# Designing a minibinder for UDP-N-acetylglucosamine kinase

The target is a UDP-N-acetylglucosamine kinase from candidate-phyla bacteria, possibly one domain of it. The site lies near its C-terminus, where a strand runs beside loops and short helices.

Target sequence: MEKLEQINSEGNSVEKIKPIGIIAGAPGVGKSTMTRGLSSDITVADMEPTPYTRSQDWPDNYIEDIVSKTAKNDLVLITTNPEVIRELRKRGLNVTVVCPDESLKEEYRQRYISRGNKPEIVEKIIAHAHKPNDQILADFEGCDVLFLQSGQYLSDVIDFE

Starting binder: MKYRAIVRIFLDKNGTVRFRYSVNGKKRTLEIPLKGSSEEIRKEALEIYRELLKRLLEIAKKQ

Predicted structure:
Amino acid sequence: MEKLEQINSEGNSVEKIKPIGIIAGAPGVGKSTMTRGLSSDITVADMEPTPYTRSQDWPDNYIEDIVSKTAKNDLVLITTNPEVIRELRKRGLNVTVVCPDESLKEEYRQRYISRGNKPEIVEKIIAHAHKPNDQILADFEGCDVLFLQSGQYLSDVIDFE
Amino acid sequence: MKYRAIVRIFLDKNGTVRFRYSVNGKKRTLEIPLKGSSEEIRKEALEIYRELLKRLLEIAKKQ
Repeated sequence: MEKLEQINSEGNSVEKIKPIGIIAGAPGVGKSTMTRGLSSDITVADMEPTPYTRSQDWPDNYIEDIVSKTAKNDLVLITTNPEVIRELRKRGLNVTVVCPDESLKEEYRQRYISRGNKPEIVEKIIAHAHKPNDQILADFEGCDVLFLQSGQYLSDVIDFE
Repeated sequence: MKYRAIVRIFLDKNGTVRFRYSVNGKKRTLEIPLKGSSEEIRKEALEIYRELLKRLLEIAKKQ
């Protein structure tokens, strides 16, 4: 309950008020690489959705665990599922969405192949995660959206300041 | 090497579009009220986004 002092930092500097929050990253943007490269001063929960999808409580189980993790971590990395993100926003949680620009489908296909995904899995990922930029903005209305350009990864575009 | 030109787009239900961007460490915000259907607003926002990103990348190249 005594967290209010940090909100009104003296000198009107706000650099230290980040809980950095929730970043939803599409497959292949480099969530795990970012997790391993962060300073020891930043706590991160990298929340792969797959274990949660095996429960009949999906997506509620995932959503509840995300909420729990935001209380315990500076950064929570999640999937770009519109239903999940809409529910998080209804609870007052802000989500930054990071997706590849629509022109990068072939570049991302090669990323999935290179990391060892089998062809049928690659095409499933493409079908679900690579949409026109217009559709992404519609799906994630009310979130900050960032479209990665060629050769960029999450670590190139996220600033923890 | 990668150029550091970053643009975040935010659209709300009221037609407000906000771009938060940085180039070479300098951060700016541009907020524009757009009018029209949701589809028209997204289309215009993406046009502005593409032009903004293009200009920021040129600035980043010049140093």

All structures and binding effects here are a prediction model's estimates, not measurements. Each trial alters the incumbent, the best design so far. Changes are always to the 63-residue binder; residues numbered above 63 are the target's, as are any others so labelled.

## Trial 1: I9D, F10R

Problem. On the binder's first strand, Ile9 rests against Leu137 and Phe147 and pairs its backbone with Val145. Phe10 covers Gly142, Cys143 and Asp144. What happens when both become charged?

Solution. Predicted binding is much weaker, with no reliable placement. Burying aspartate against hydrophobic residues is probably costly, though two changes share the result.

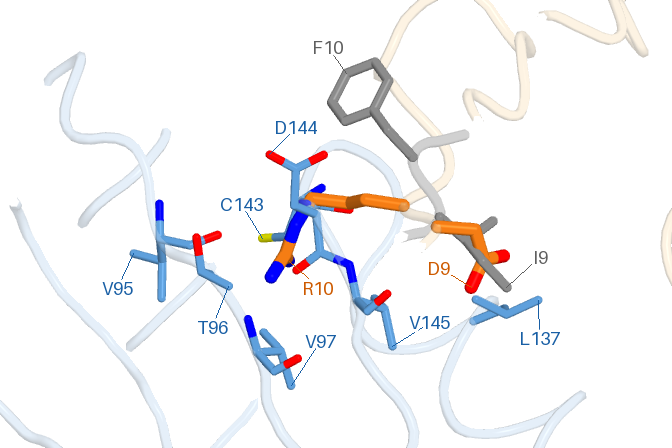
I9D and F10R overlaid on the earlier pose near Leu137 and Cys143–Val145, with old side chains gray, new ones orange and target residues blue. The close-ups each come from a single predicted structure, whose polar contacts are dashed; some don't hold up in repeat predictions, and the text doesn't count them.

## Trial 2: Y3M, R42L, L46G

Problem. Loop residue Tyr3 has no lasting contact. On the helix, Arg42 forms a salt bridge with Asp134 and touches Leu137 and Ala138, while Leu46 meets Asn133, Asp134 and Leu137. How do these replacements fare?

Solution. The model cannot settle on a complex, and predicted binding is far weaker. Losing a charge pair and a packing side chain could both hurt, and glycine may loosen the helix.

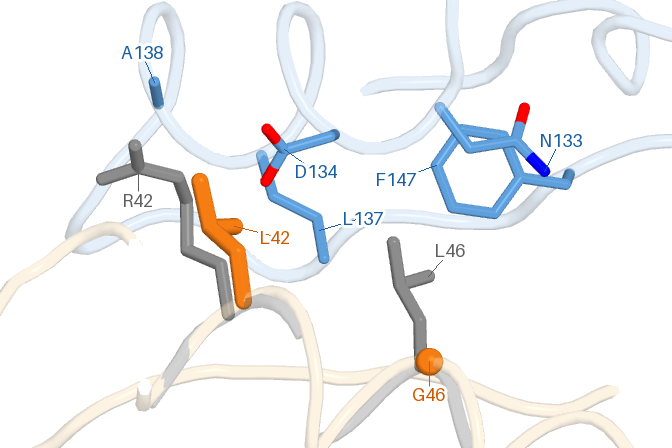
R42L and L46G overlaid on the earlier pose near Asp134, Leu137 and Ala138.

## Trial 3: R4K, F10R, R42F

Problem. Loop residue Arg4 hydrogen-bonds to the Asp156 backbone, Phe10 covers Gly142–Asp144, and Arg42 pairs with Asp134. What follows from changing all three?

Solution. Predicted binding weakens. Lys4 only grazes Asp156, Phe42 keeps just Ala138, and the salt bridge from Arg20 to Asp144 disappears. These polar losses may explain the decline. Arg10 retains phenylalanine's contacts, which points toward I9D as the greater problem in trial 1.

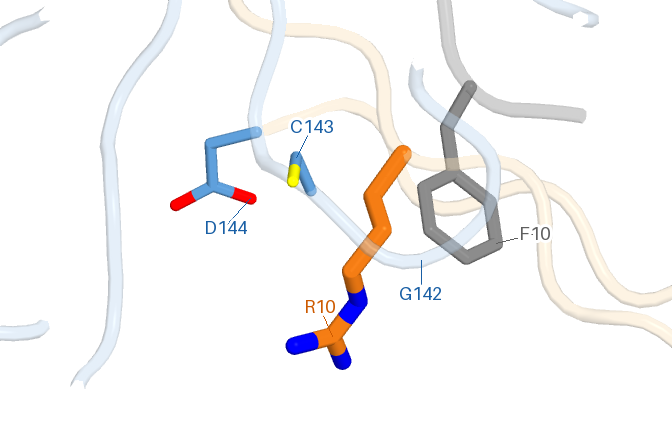
F10R beside Gly142, Cys143 and Asp144.

## Trial 4: V7D, I9H

Problem. Val7 brushes Val145 and Leu146, and Ile9 lies against Leu137 and Phe147. What do polar residues do on this strand?

Solution. Predicted binding is much weaker, and no dependable pose emerges. Both replacements favor strands less than the originals and probably suit these hydrophobic surroundings poorly.

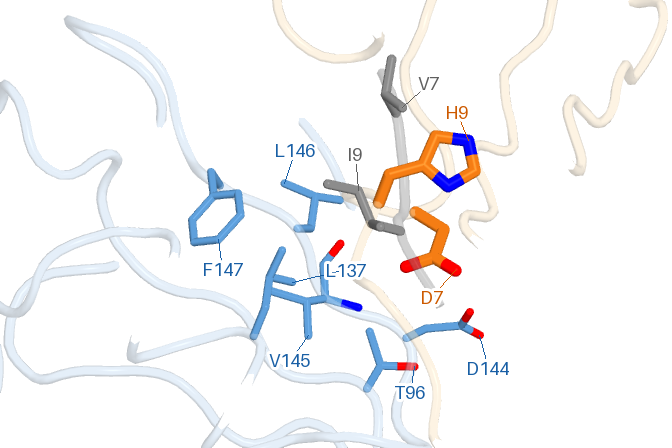
V7D and I9H overlaid on the earlier pose near Leu137 and Val145–Phe147.

## Trial 5: I9T, R20H

Problem. Ile9 touches Leu137 and Phe147, while Arg20, on the second strand, forms a salt bridge with Asp144. How do threonine and histidine compare?

Solution. They give weaker predicted binding and a shifted pose. Thr9 keeps Leu137 and the backbone pairing but loses Phe147. His20 scarcely reaches Asp144, presumably because it is shorter than arginine and mostly uncharged.

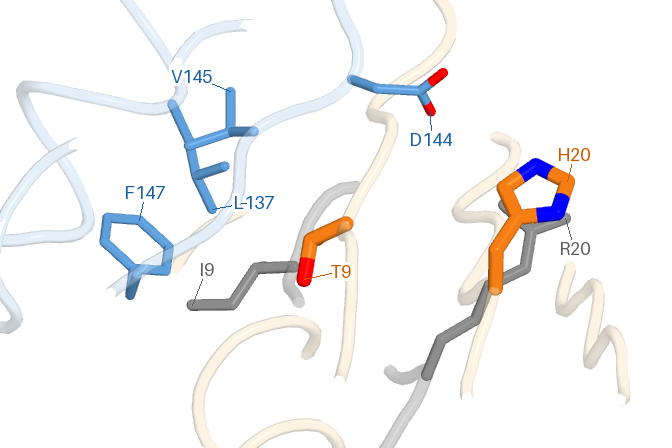
I9T and R20H near Leu137, Asp144, Val145 and Phe147.

## Trial 6: R4N, R20I, R42L

Problem. These arginines engage Asp156, Asp144 and Asp134, respectively. What is the effect of neutral replacements?

Solution. Predicted binding becomes far weaker, leaving the binder's position uncertain. This acidic surface likely favors positive partners, although no single arginine is tested separately.

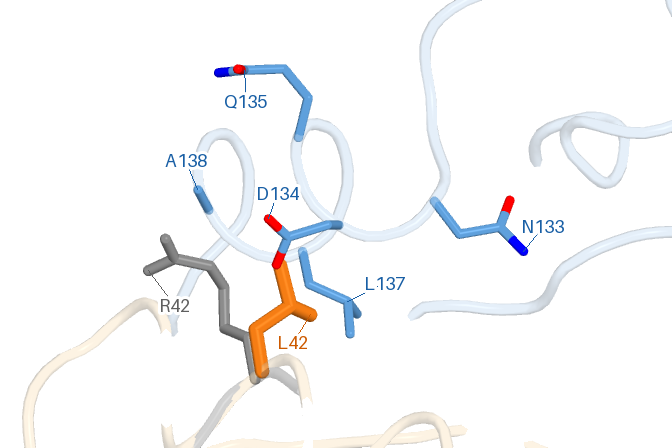
R42L overlaid on the earlier pose near Asp134, Leu137 and Ala138.

## Trial 7: I9V, R42M

Problem. Ile9 and Arg42 both touch Leu137, and Arg42 also pairs with Asp134. What do valine and methionine bring?

Solution. The result is much weaker predicted binding, without a credible pose. Valine removes just one carbon, whereas methionine removes a charge, making R42M the likelier cause.

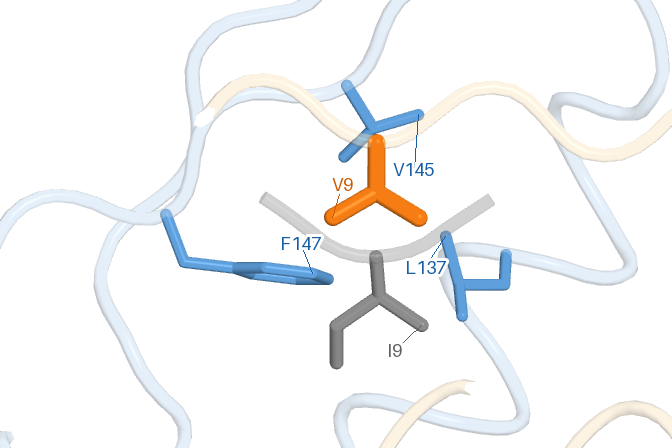
I9V near Leu137, Val145 and Phe147.

## Trial 8: K2A, R8Q, K13L

Problem. Lys2 skims Asp156, strand residue Arg8 lies against Leu146, and loop residue Lys13 hydrogen-bonds to Glu141 through its backbone. How does this trio of changes perform?

Solution. Predicted binding is far weaker, and the placement is unreliable. None of these residues makes a salt bridge here, but shedding three positive charges may reduce general attraction to the acidic site.

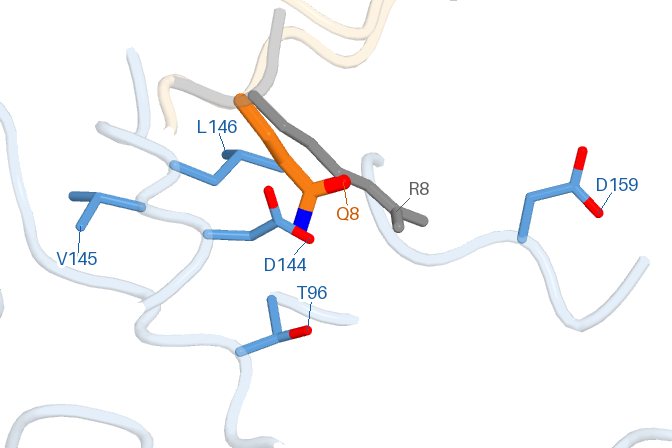
R8Q overlaid on the earlier pose near Asp144, Leu146 and Asp159.

## Trial 9: Y49W, L53A

Problem. On the helix, Tyr49 touches Phe147 and hydrogen-bonds to Gln149, which Leu53 also contacts. What happens when one grows and the other shrinks?

Solution. Much weaker binding is predicted. Trp49 meets Asp101 and Phe147 but lacks the hydrogen bond, and Ala53 hardly reaches Gln149. The pose moves, and Lys13 loses its bond to Glu141. A looser hold on Gln149 plausibly contributes.

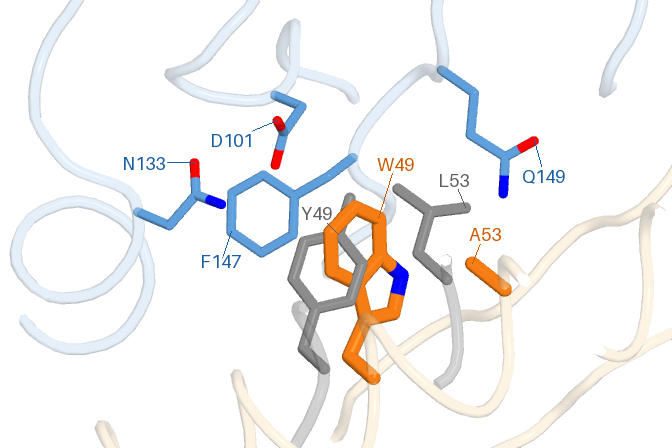
Y49W and L53A near Asp101, Phe147 and Gln149.

## Trial 10: K27Q, R42N

Problem. Lys27, on the third strand, forms a salt bridge with Asp159, as Arg42 does with Asp134. How do amides compare?

Solution. Predicted binding is weaker. In a shifted pose, Asn42 bonds to the Asp134 backbone and Gln27 grazes target residues around Glu15. Tyr49 gains a bond to the Phe147 backbone, and binder Glu51 and Leu52 meet the target's N-terminal region. These gains apparently cannot offset the lost charge pairs.

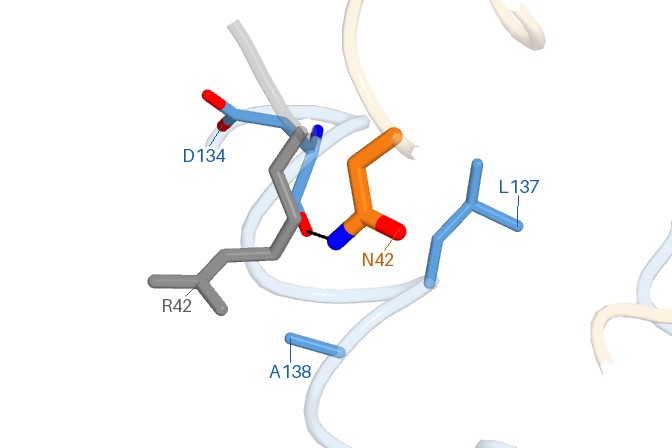
R42N near Asp134, Leu137 and Ala138.

## Trial 11: A5V, F10N

Problem. On the first strand, Ala5 has no persistent contact and Phe10 covers Gly142–Asp144. What do valine and asparagine do?

Solution. Predicted binding is stronger, and this variant becomes the incumbent. Asn10 keeps those contacts while hydrogen-bonding to Asp144 and the Gly142 backbone. Val5 lightly touches Gln152 and may stabilize the strand. Either change could account for the gain.

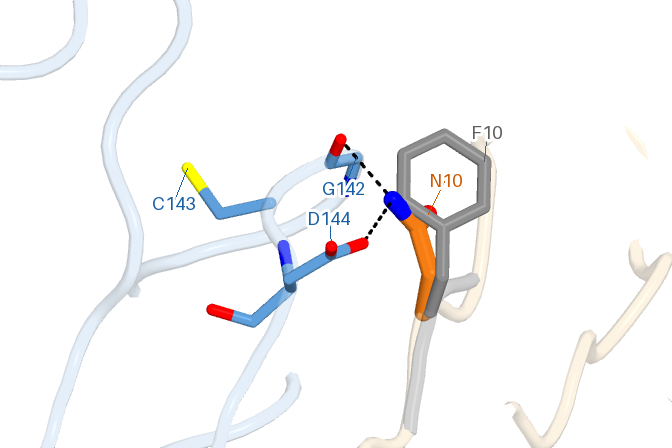
F10N beside Gly142, Cys143 and Asp144.

## Trial 12: K2T, V7I

Problem. In the new incumbent, Lys2 has no regular partner and Val7 brushes Val145 and Leu146. What results from threonine and isoleucine?

Solution. Predicted binding is essentially unchanged, so the incumbent stays. The contacts are also the same, suggesting that these peripheral positions tolerate such swaps.

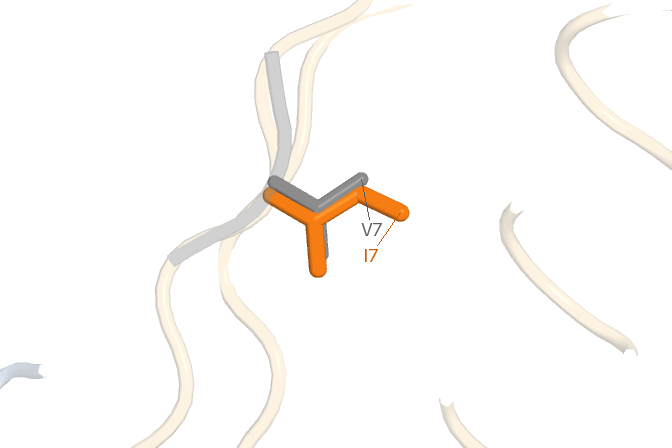
V7I, with no target residue close enough to draw.

## Trial 13: R4L, R50M, L53Y

Problem. Arg4 bonds to the Asp156 backbone. On the helix, Arg50 skims Asp101, Glu102 and Asn133, and Leu53 touches Gln149. What is the net effect?

Solution. Predicted binding stays about level, and the incumbent remains. Leu4 loses the bond, Met50 merely grazes Asp101, and Tyr53 keeps Gln149 while bonding to Gln152. Tyr49 trades its Gln149 bond for one to the Phe147 backbone. Gains and losses may cancel; evidently not every arginine is essential.

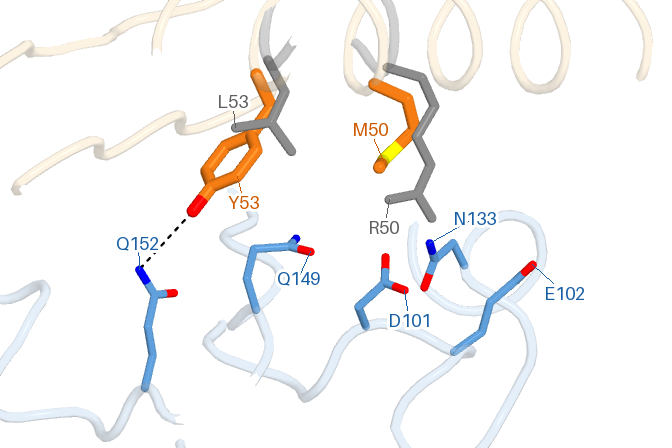
R50M and L53Y near Asp101, Glu102, Gln149 and Gln152.

## Trial 14: R8M, L11F, D12E

Problem. Along the first strand, Arg8 now forms a salt bridge with Asp144 besides touching Leu146. Leu11 pairs its backbone with Gly142, and Asp12 brushes Glu141 and Gly142. How does this set fare?

Solution. Predicted binding is much weaker. The pose shifts: Met8 touches Thr96 and Asp144, Phe11 meets Leu137 but loses the backbone pairing, Glu12 makes no lasting contact, and Ile9 leaves Phe147. Losing the salt bridge and disturbing the strand probably both matter.

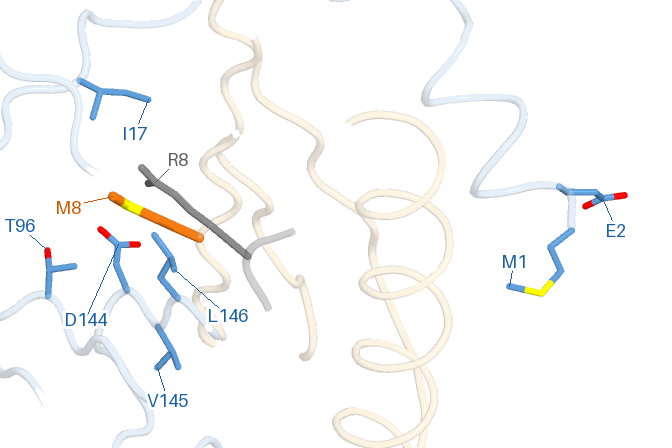
R8M near Thr96, Asp144 and Leu146.

## Trial 15: I9V, R28G, L53W

Problem. Ile9 contacts Leu137, Val145 and Phe147, third-strand Arg28 has no steady partner, and Leu53 touches Gln149. What comes of these changes?

Solution. Stronger predicted binding makes this the incumbent. The pose adjusts, with Val9 keeping Phe147 and the Val145 pairing but losing Leu137. Trp53 lies against Gln149, perhaps covering it more fully, and Gly28 remains out of contact. The contacts do not clearly explain the gain, but valine's acceptance strengthens the suspicion of R42M in trial 7.

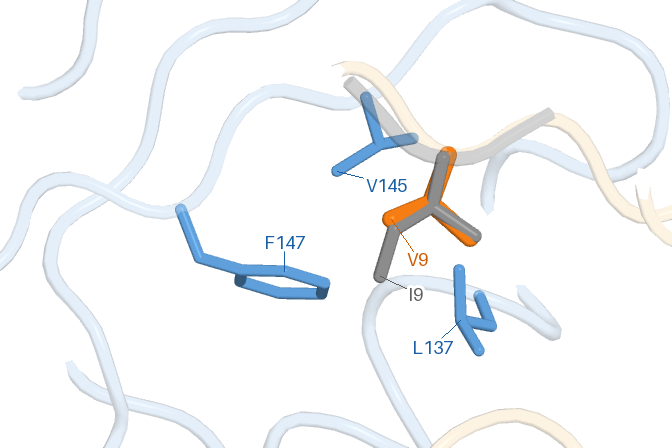
I9V beside Leu137, Val145 and Phe147.

## Trial 16: V5I, N10L

Problem. Val5 now bonds to Gln152 through its backbone, and Asn10 hydrogen-bonds to Gly142 and Asp144. How do isoleucine and leucine compare?

Solution. Little changes in predicted binding, and the incumbent stands. Ile5 keeps the backbone bond, while Leu10 covers Gly142–Asp144 without hydrogen bonds. Salt bridges from Lys2 to Asp156 and Lys27 to Asp159 appear and may compensate, so Asn10's bonds seem replaceable.

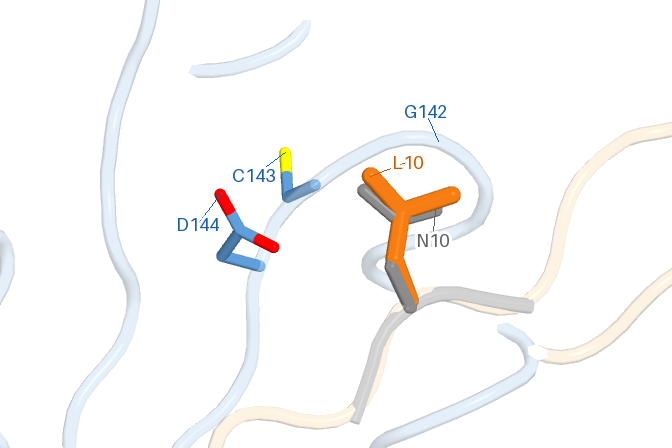
N10L beside Gly142, Cys143 and Asp144, with the old binder overlaid on the new pose.

## The resulting design

The best design comes from trial 15 and carries A5V, I9V, F10N, R28G and L53W. Its interface is confidently modelled, and its predicted binding is much stronger than the starting binder's.

Final binder: MKYRVIVRVNLDKNGTVRFRYSVNGKKGTLEIPLKGSSEEIRKEALEIYRELWKRLLEIAKKQ

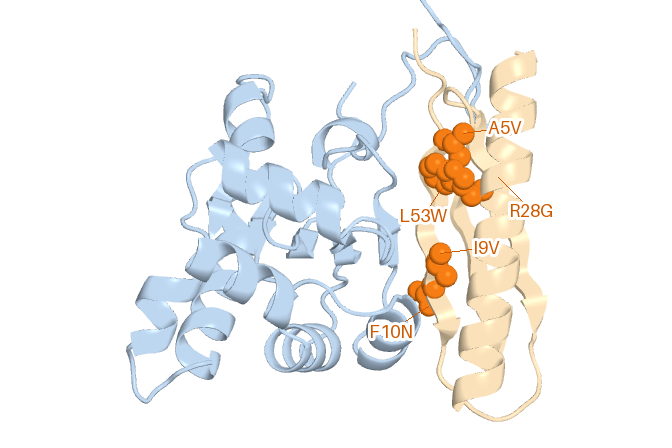
The final complex, with the target pale blue, the binder pale orange and side chains that differ from the start as orange spheres.

## What this target wants

The predictions favor a binder strand whose backbone pairs with Val145 and Gly142 through positions 9 and 11. Position 9 suits valine or isoleucine against Phe147, and Ile6 covers Val157. Position 10 accepts asparagine or leucine.

Around this strand, they favor Arg8 and Arg20 at Asp144, and Arg42 beside Asp134, where it finally makes a backbone hydrogen bond and nonpolar contacts. Arg4 reaches Asp156 and Asp159 but appears more replaceable. The helix contributes Leu46 against Leu137 and Phe147, Tyr49 at Phe147 and Gln149, and a large residue at 53 against Gln149.

The predictions disfavor polar residues at 9, replacing Arg8, Arg20 or Arg42, and stripping the side chains at 46 or 53. Every trial combines changes, so these preferences remain inferences.